The starting design was a 74-residue minibinder modelled with two helices lying against its target, a CxxH/CxxC protein of the BA_5709 family from Kroppenstedtia. All structures and binding effects here came from computation, not measurement.

Target sequence: MARMMCKCGETLSTVQVPNEIELFVYTDFEMDEINAMEINDPLDIPDPEREVWRCPHCERIYVFDGNKVIRTYVLEEDEEGENGGK

Starting binder: SRRKITQKKLENFVNKFKERFEALGISFEFELTEDELIVYVEGKRMVFVFGDDLADKILAMLQLKKLLRKKEAQ

A model of the two together, with the target as the first chain:
Amino acid sequence: MARMMCKCGETLSTVQVPNEIELFVYTDFEMDEINAMEINDPLDIPDPEREVWRCPHCERIYVFDGNKVIRTYVLEEDEEGENGGK
Amino acid sequence: SRRKITQKKLENFVNKFKERFEALGISFEFELTEDELIVYVEGKRMVFVFGDDLADKILAMLQLKKLLRKKEAQ
């Protein structure tokens, strides 16, 4: 999937490389396996099991299975509010 | 510590990208240090900054792989 509209109305596009949308997310076990592999060609580095996007406007996180969003995470509201003073 | 890629192995990976891009007629130059990889593809500059772990290096390789796939499709 190359693009999707975020629930906040922002269009998310992964056509450009690099882009600020795609996150490459490995579990610790996936990273251990990559480190243990005898990889001699970087094209053989496994892609992450799950494709993950972040909206740069509202900070929603989308997790994909193929072209289907299977999880959406939303930035939690700050209970106390953030004061600008230090 | 077991989550390391050696500097030599990383350099070998980047050289394999250079070979693949140049086989397509695309200029590819790079500068690699312990702290960063700077790549010039068709004169456009990309910078990959490395922290202490493997993830930044793998990210750089995944992004170069994606760029190569796009160029191969053109």

The binder's first helix covered the target's Ile39 to Leu43. Its second helix laid nonpolar side chains on target Val17, Phe24, Tyr26 and Ile45, and formed salt bridges to target Glu22 and Asp47. Each candidate was made from, and compared with, the best binder so far, called the working design.

## Candidate 1: M61R/K65M

Binder Met61 rested on target Pro42 and Ile45, while binder Lys65 touched target Leu43, hydrogen-bonded to the Ile45 backbone and paired with Asp47. Following M61R/K65M, the complex was predicted to be far less stable. No reliable pose emerged. Putting charge on a nonpolar patch while removing a salt bridge may explain this.

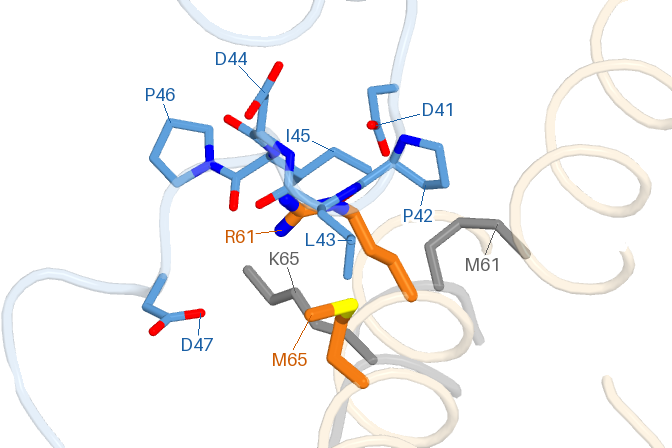
M61R/K65M overlaid on the working design's pose, with old side chains gray, new ones orange and target Asp41 to Asp47 blue. Dashes in these pictures mark polar contacts in a single prediction; some don't hold up in repeat predictions, and the text doesn't count them.

## Candidate 2: F13G/L54K

Binder Phe13 covered target Ile39 to Pro42, and binder Leu54 grazed target Asn35. The F13G/L54K variant's predicted affinity sank below the working design's. Lys54 hydrogen-bonded to the target's Asn35 backbone, but Gly13 scarcely reached target Pro42. Glycine offers no side chain and favors helices poorly, which may have outweighed the new bonding.

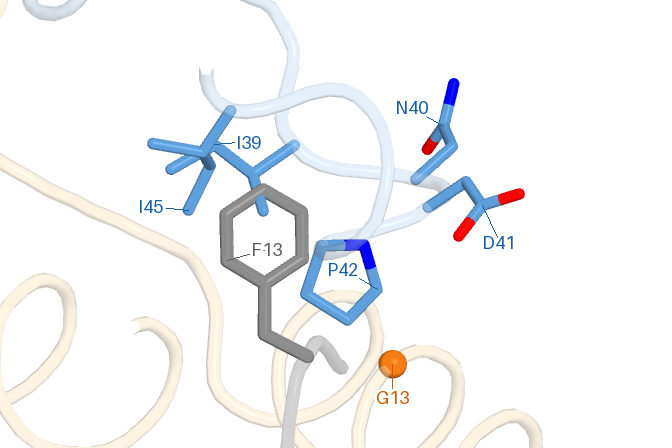
F13G beside target Ile39 to Pro42.

## Candidate 3: K18E/L54N

Binder Lys18 had no lasting target contact, and Leu54 only brushed target Asn35. Bearing K18E/L54N, the binder was predicted to bind much less strongly. It could not be placed reliably, and the old contacts do not explain so large a loss.

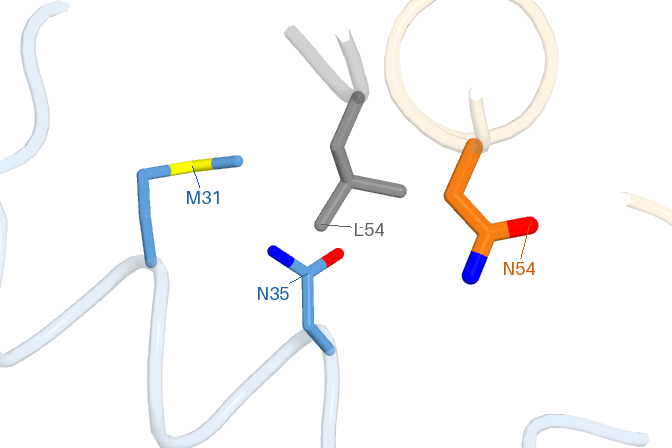
L54N beside target Met31 and Asn35.

## Candidate 4: K9E/F13E

Binder Lys9 hydrogen-bonded to the backbone of target Ile39, in the stretch that binder Phe13 covered. Following K9E/F13E, the modelled complex was far less stable. No dependable arrangement was found. Plausibly, the glutamates sacrificed nonpolar packing and were repelled by target Asp41.

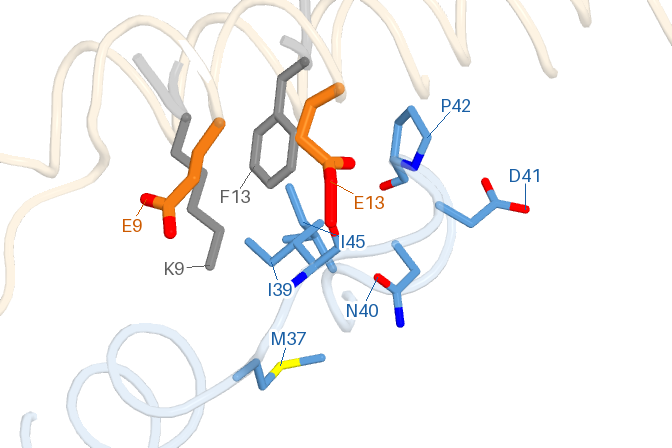
K9E/F13E near target Met37, Ile39 to Pro42 and Ile45.

## Candidate 5: K4H/I58A

Binder Lys4 skimmed target Asn35, and binder Ile58 lightly touched target Met31, Ile34 and Ile45. The K4H/I58A variant's computed affinity fell below the working design's. Neither new residue held a target contact, and binder Met61 left target Pro42, so Ile58 may have supported neighboring packing.

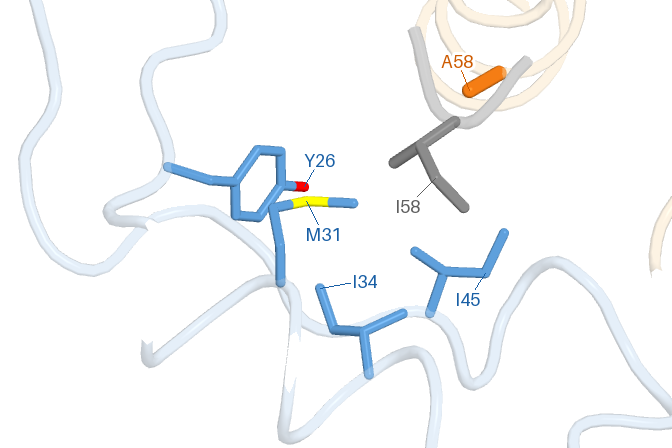
I58A near target Tyr26, Met31, Ile34 and Ile45.

## Candidate 6: L54V/L67M

Binder Leu54 just reached target Asn35, and binder Leu67 lay against target Val17. With L54V/L67M, the binder was expected to bind about as strongly, and the working design stayed. Val54 made no steady contact, while Met67 still covered target Val17, apparently an adequate nonpolar replacement.

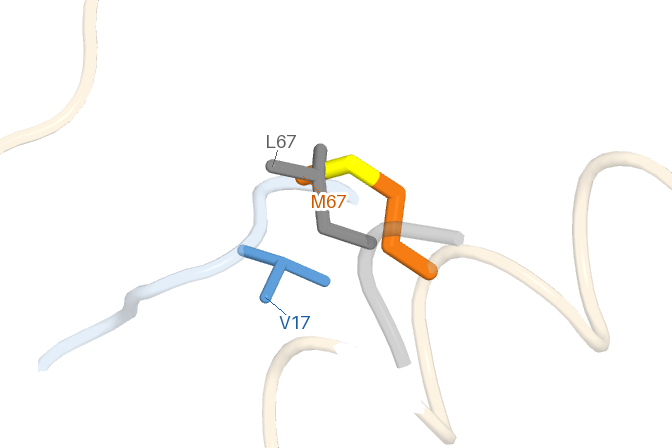
L67M beside target Val17.

## Candidate 7: R2N/F13M

Binder Arg2 had no regular target partner, whereas Phe13 spanned target Ile39 to Pro42. Following R2N/F13M, predicted stability was about equal, and neither substitution was kept. Asn2 stayed out of contact. Met13 retained target Ile39 and Pro42, suggesting that nonpolar bulk sufficed without a ring.

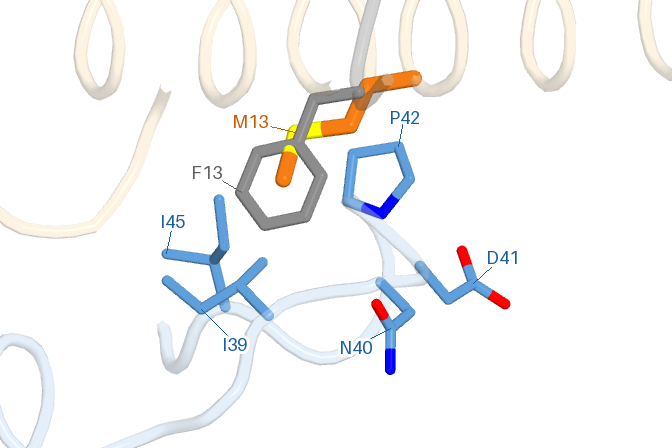
F13M with target Ile39 to Pro42 and Ile45.

## Candidate 8: R2P/K70Q

Binder Arg2 sat in a loop without steady target contact, and Lys70 leaned on target Val17. The R2P/K70Q variant's predicted affinity rose far higher, making it the working design. Pro2 packed against target Asn35, and Gln70 hydrogen-bonded to the target's Val15 backbone. Either contact, or a loop stiffened by proline, could have contributed.

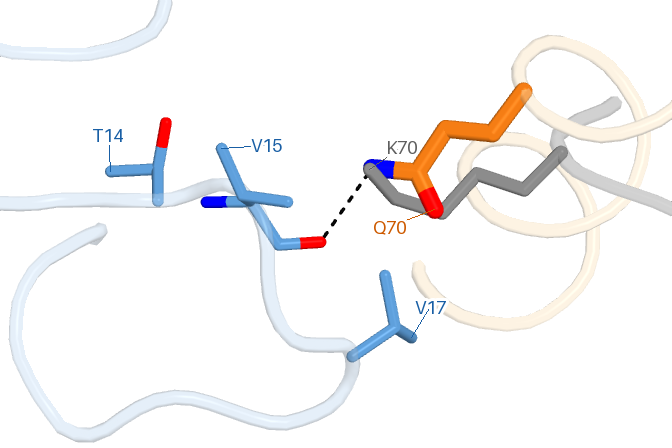
K70Q near target Thr14, Val15 and Val17.

## Candidate 9: K9Y/L62M

Binder Lys9 bonded to the target's Ile39 backbone, and binder Leu62 sat on target Phe24 and Tyr26. Carrying K9Y/L62M, the binder was predicted to bind less strongly. Tyr9 lost the bond, and Met62 exchanged target Tyr26 for Ile45 and Asp47. Either loss may have mattered, as may binder Met61 leaving target Pro42.

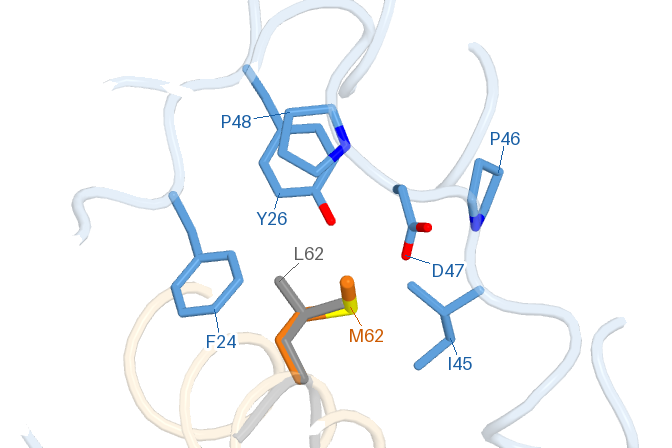
L62M among target Phe24, Tyr26 and Ile45 to Pro48.

## Candidate 10: F50V/Q63N

Binder Phe50, in a loop, had no persistent target contact, while Gln63 grazed target Val17, Pro18 and Phe24. Following F50V/Q63N, the modelled complex was more stable, and both substitutions were carried forward. The shorter Asn63 settled on target Val17 and Pro18. Binder Arg3 and Arg20 also gained bonds to target Asn35 and Asp41, respectively, so the benefit may have been distributed.

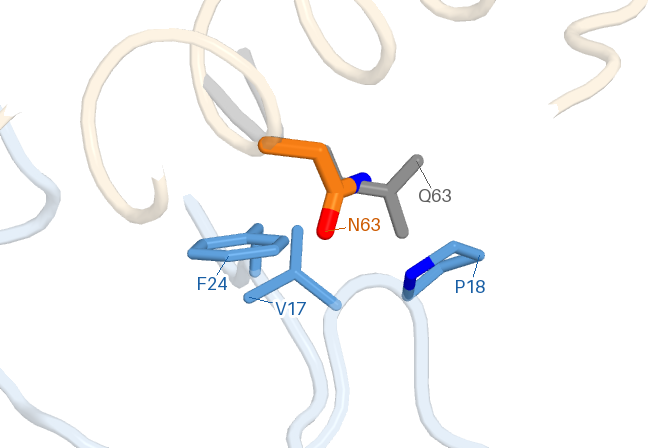
Q63N beside target Val17, Pro18 and Phe24.

## Candidate 11: F13L/L59I

Binder Phe13 lay over target Ile39 to Pro42, and binder Leu59 met target Phe24. The F13L/L59I variant's predicted affinity stayed roughly level, leaving the working design in place. Both replacements kept those partners, probably because they remained sizable and nonpolar.

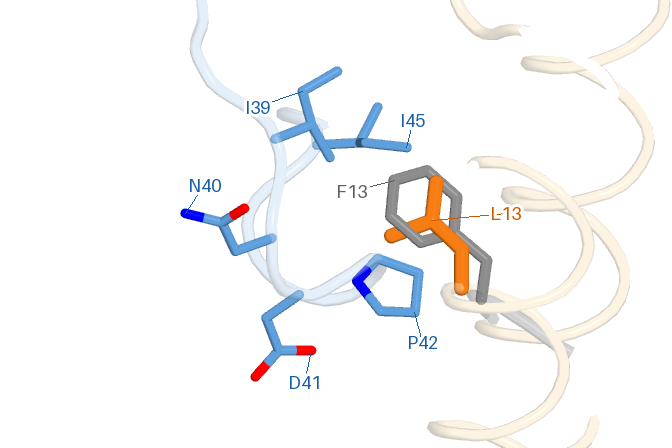
F13L near target Ile39 to Pro42.

## Candidate 12: F13N/K65Y

Binder Phe13 still covered target Ile39 to Pro42, and binder Lys65 engaged target Leu43, Ile45 and Asp47. Bearing F13N/K65Y, the binder was expected to bind far more weakly. Its placement was uncertain. Asparagine presumably supplied too little nonpolar surface, and tyrosine could not replace a salt bridge.

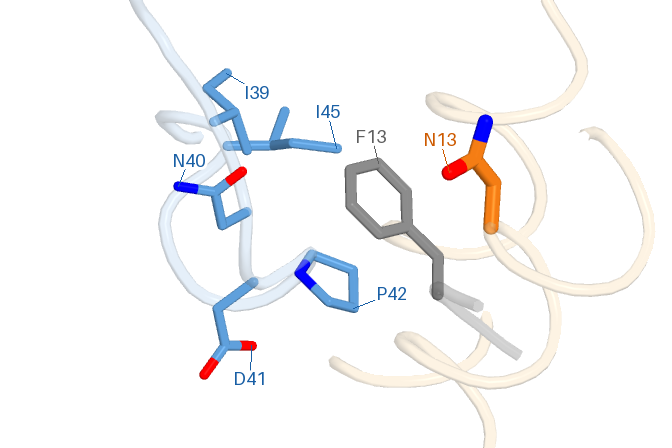
F13N overlaid on the working design's pose, near target Ile39 to Pro42.

## Candidate 13: F13W/R20Y

Binder Phe13 contacted target Ile39 to Pro42, while binder Arg20 paired with target Asp41 and touched Leu43. Following F13W/R20Y, the predicted complex was more stable, and this became the working design. Trp13 packed against target Ile39, Pro42 and Ile45 and bonded to the Ile39 backbone, as its ring NH allows. Tyr20 hydrogen-bonded to target Asp41, and binder Arg3 gained salt bridges to target Asp28 and Asp32. Rings that both pack and hydrogen-bond may suit this partly polar surface.

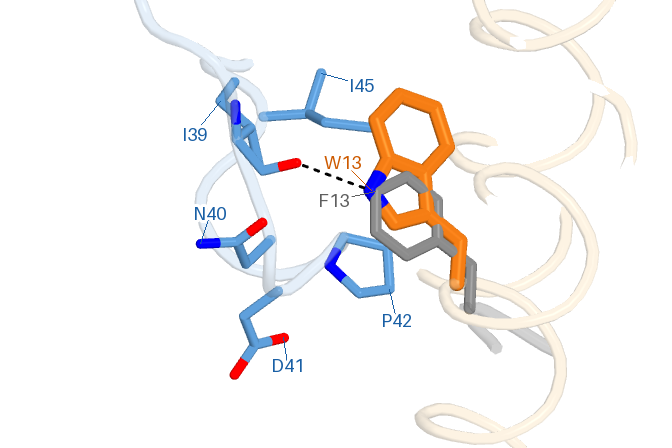
F13W beside target Ile39 to Pro42 and Ile45.

## Candidate 14: L54A/L62F

Binder Leu54 now rested on target Met31 and Asn35, and binder Leu62 on target Phe24 and Tyr26. The L54A/L62F variant's computed affinity dropped below the working design's. Phe62 additionally reached target Ile45 and Asp47, but Ala54 made only glancing contact and binder Arg69 lost its salt bridge to target Asp47. Those losses may have outweighed the added packing.

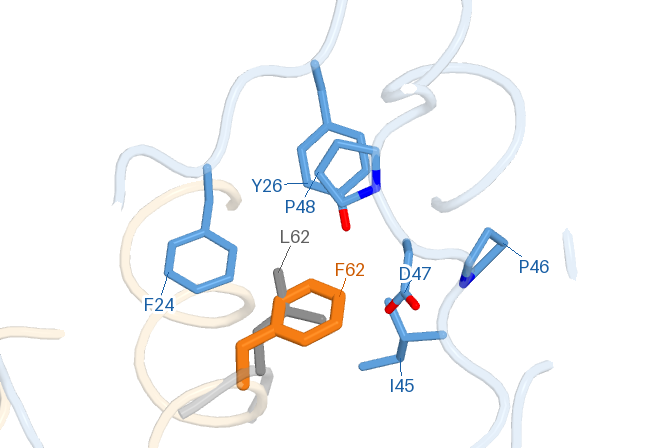
L62F among target Phe24, Tyr26 and Ile45 to Pro48.

## Candidate 15: K44L/K66L

Binder Lys44 had no steady target partner, but Lys66 hydrogen-bonded to target Thr14, touched Val17 and paired with Glu22. With K44L/K66L, the binder was predicted to bind much less strongly. No trustworthy pose resulted. Leucine cannot make Lys66's polar bonds, a likely cause, although K44L may have contributed.

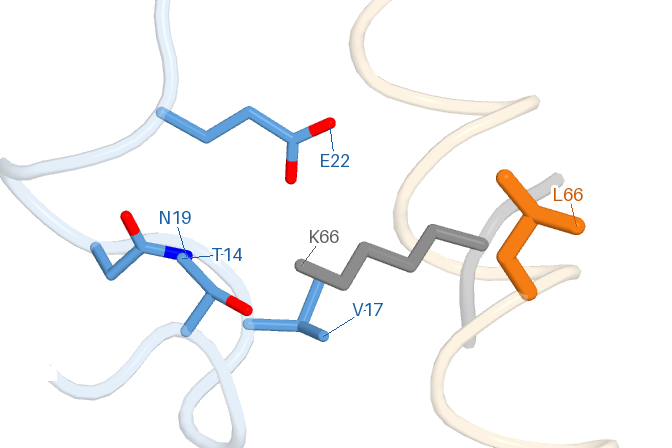
K66L overlaid on the working design's pose, near target Thr14, Val17, Asn19 and Glu22.

## Candidate 16: K9H/F17L

Binder Lys9 bonded to the target's Ile39 backbone, and binder Phe17 covered target Pro42 and Leu43. Following K9H/F17L, the modelled complex was about equally stable, and the pair was not adopted. His9 preserved the bond and Leu17 still met target Pro42, which apparently sufficed.

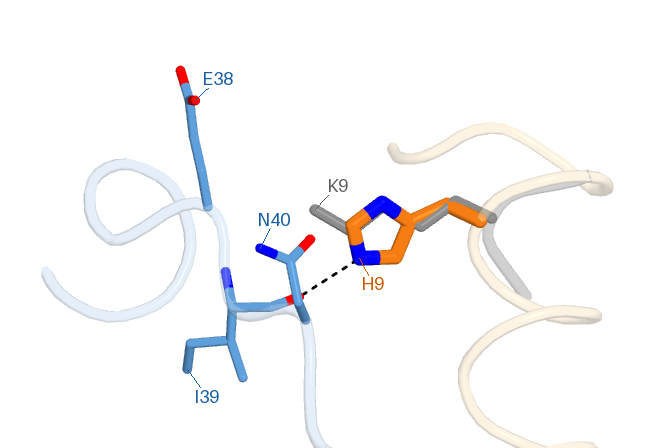
K9H beside target Glu38, Ile39 and Asn40.

## Candidate 17: R3Q/N63I

Binder Arg3 bridged target Asp28 and Asp32 and lay along Met31 and Asn35, while binder Asn63 touched target Val17 and Pro18. The R3Q/N63I variant's predicted affinity sank below the working design's. Both new residues merely brushed the target. Lost charge pairing, a poorer fit of branched isoleucine, or both could account for this.

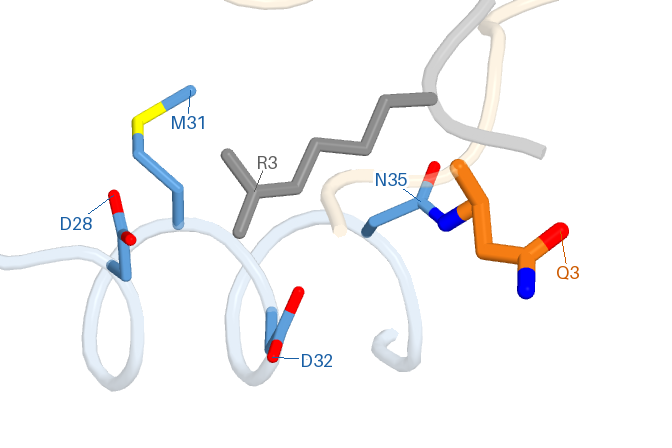
R3Q near target Asp28, Met31, Asp32 and Asn35.

## Candidate 18: Y20R/V49P

Binder Tyr20 bonded to target Asp41 and touched Leu43, while binder Val49, on a strand, had no lasting target contact. Bearing Y20R/V49P, the binder had about the same predicted strength, so the working design stood. Arg20 kept only target Leu43, and Pro49 gained no partner. This hints that Trp13 mattered more than Tyr20 in candidate 13, though neither was tested alone.

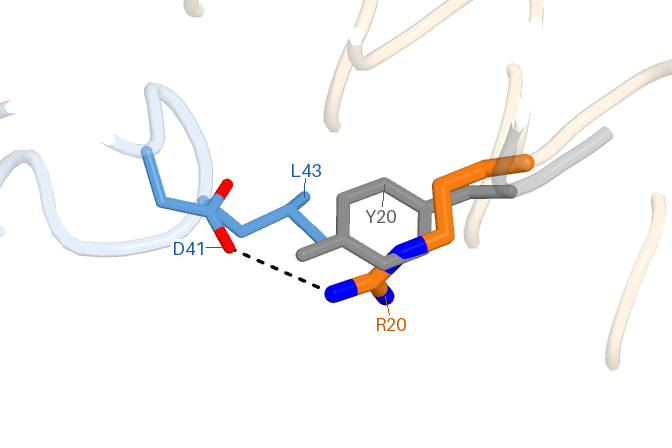
Y20R beside target Asp41 and Leu43.

## The final design

Candidate 13 was the best overall, carrying R2P/F13W/R20Y/F50V/Q63N/K70Q, and was predicted to bind far better than the start.

Final sequence: SPRKITQKKLENWVNKFKEYFEALGISFEFELTEDELIVYVEGKRMVFVVGDDLADKILAMLNLKKLLRQKEAQ

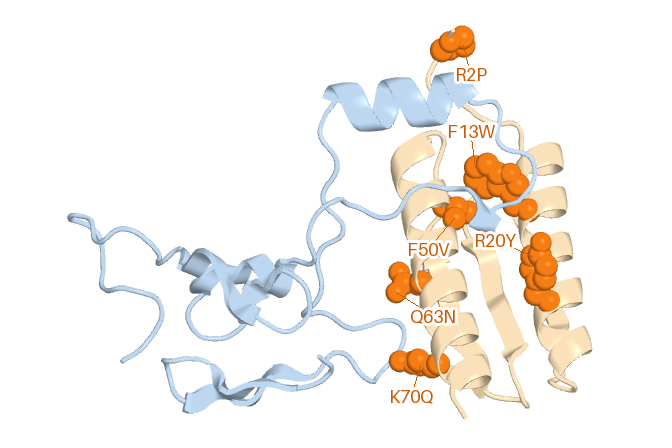
The whole final complex, with the target pale blue, the binder pale orange and side chains that differ from the start as orange spheres.

The predictions favor a nonpolar center with polar anchors around it, although paired substitutions leave individual roles inferred. Binder position 13 needs a sizable nonpolar side chain over target Ile39 and Pro42: phenylalanine, methionine and leucine looked comparable, and the best design had tryptophan. Binder Ile58, Leu59, Met61 and Leu62 extend that center across target Phe24, Tyr26 and Ile45.

Around it, the predictions favor positive charge at binder position 3 for target Asp28 and Asp32, at 65 and 69 for target Asp47, and at 66 for target Glu22. They also favor hydrogen-bond donors that reach the target backbone from binder positions 9 and 70, proline at 2 against target Asn35, and a compact asparagine at 63 against target Val17 and Pro18.

The changes to avoid are those seen in weaker predicted binders: glycine, glutamate or asparagine at 13, charge at 61, alanine at 58, methionine or phenylalanine at 62, alanine or a polar residue at 54, and removal of the charges at 3, 65 or 66.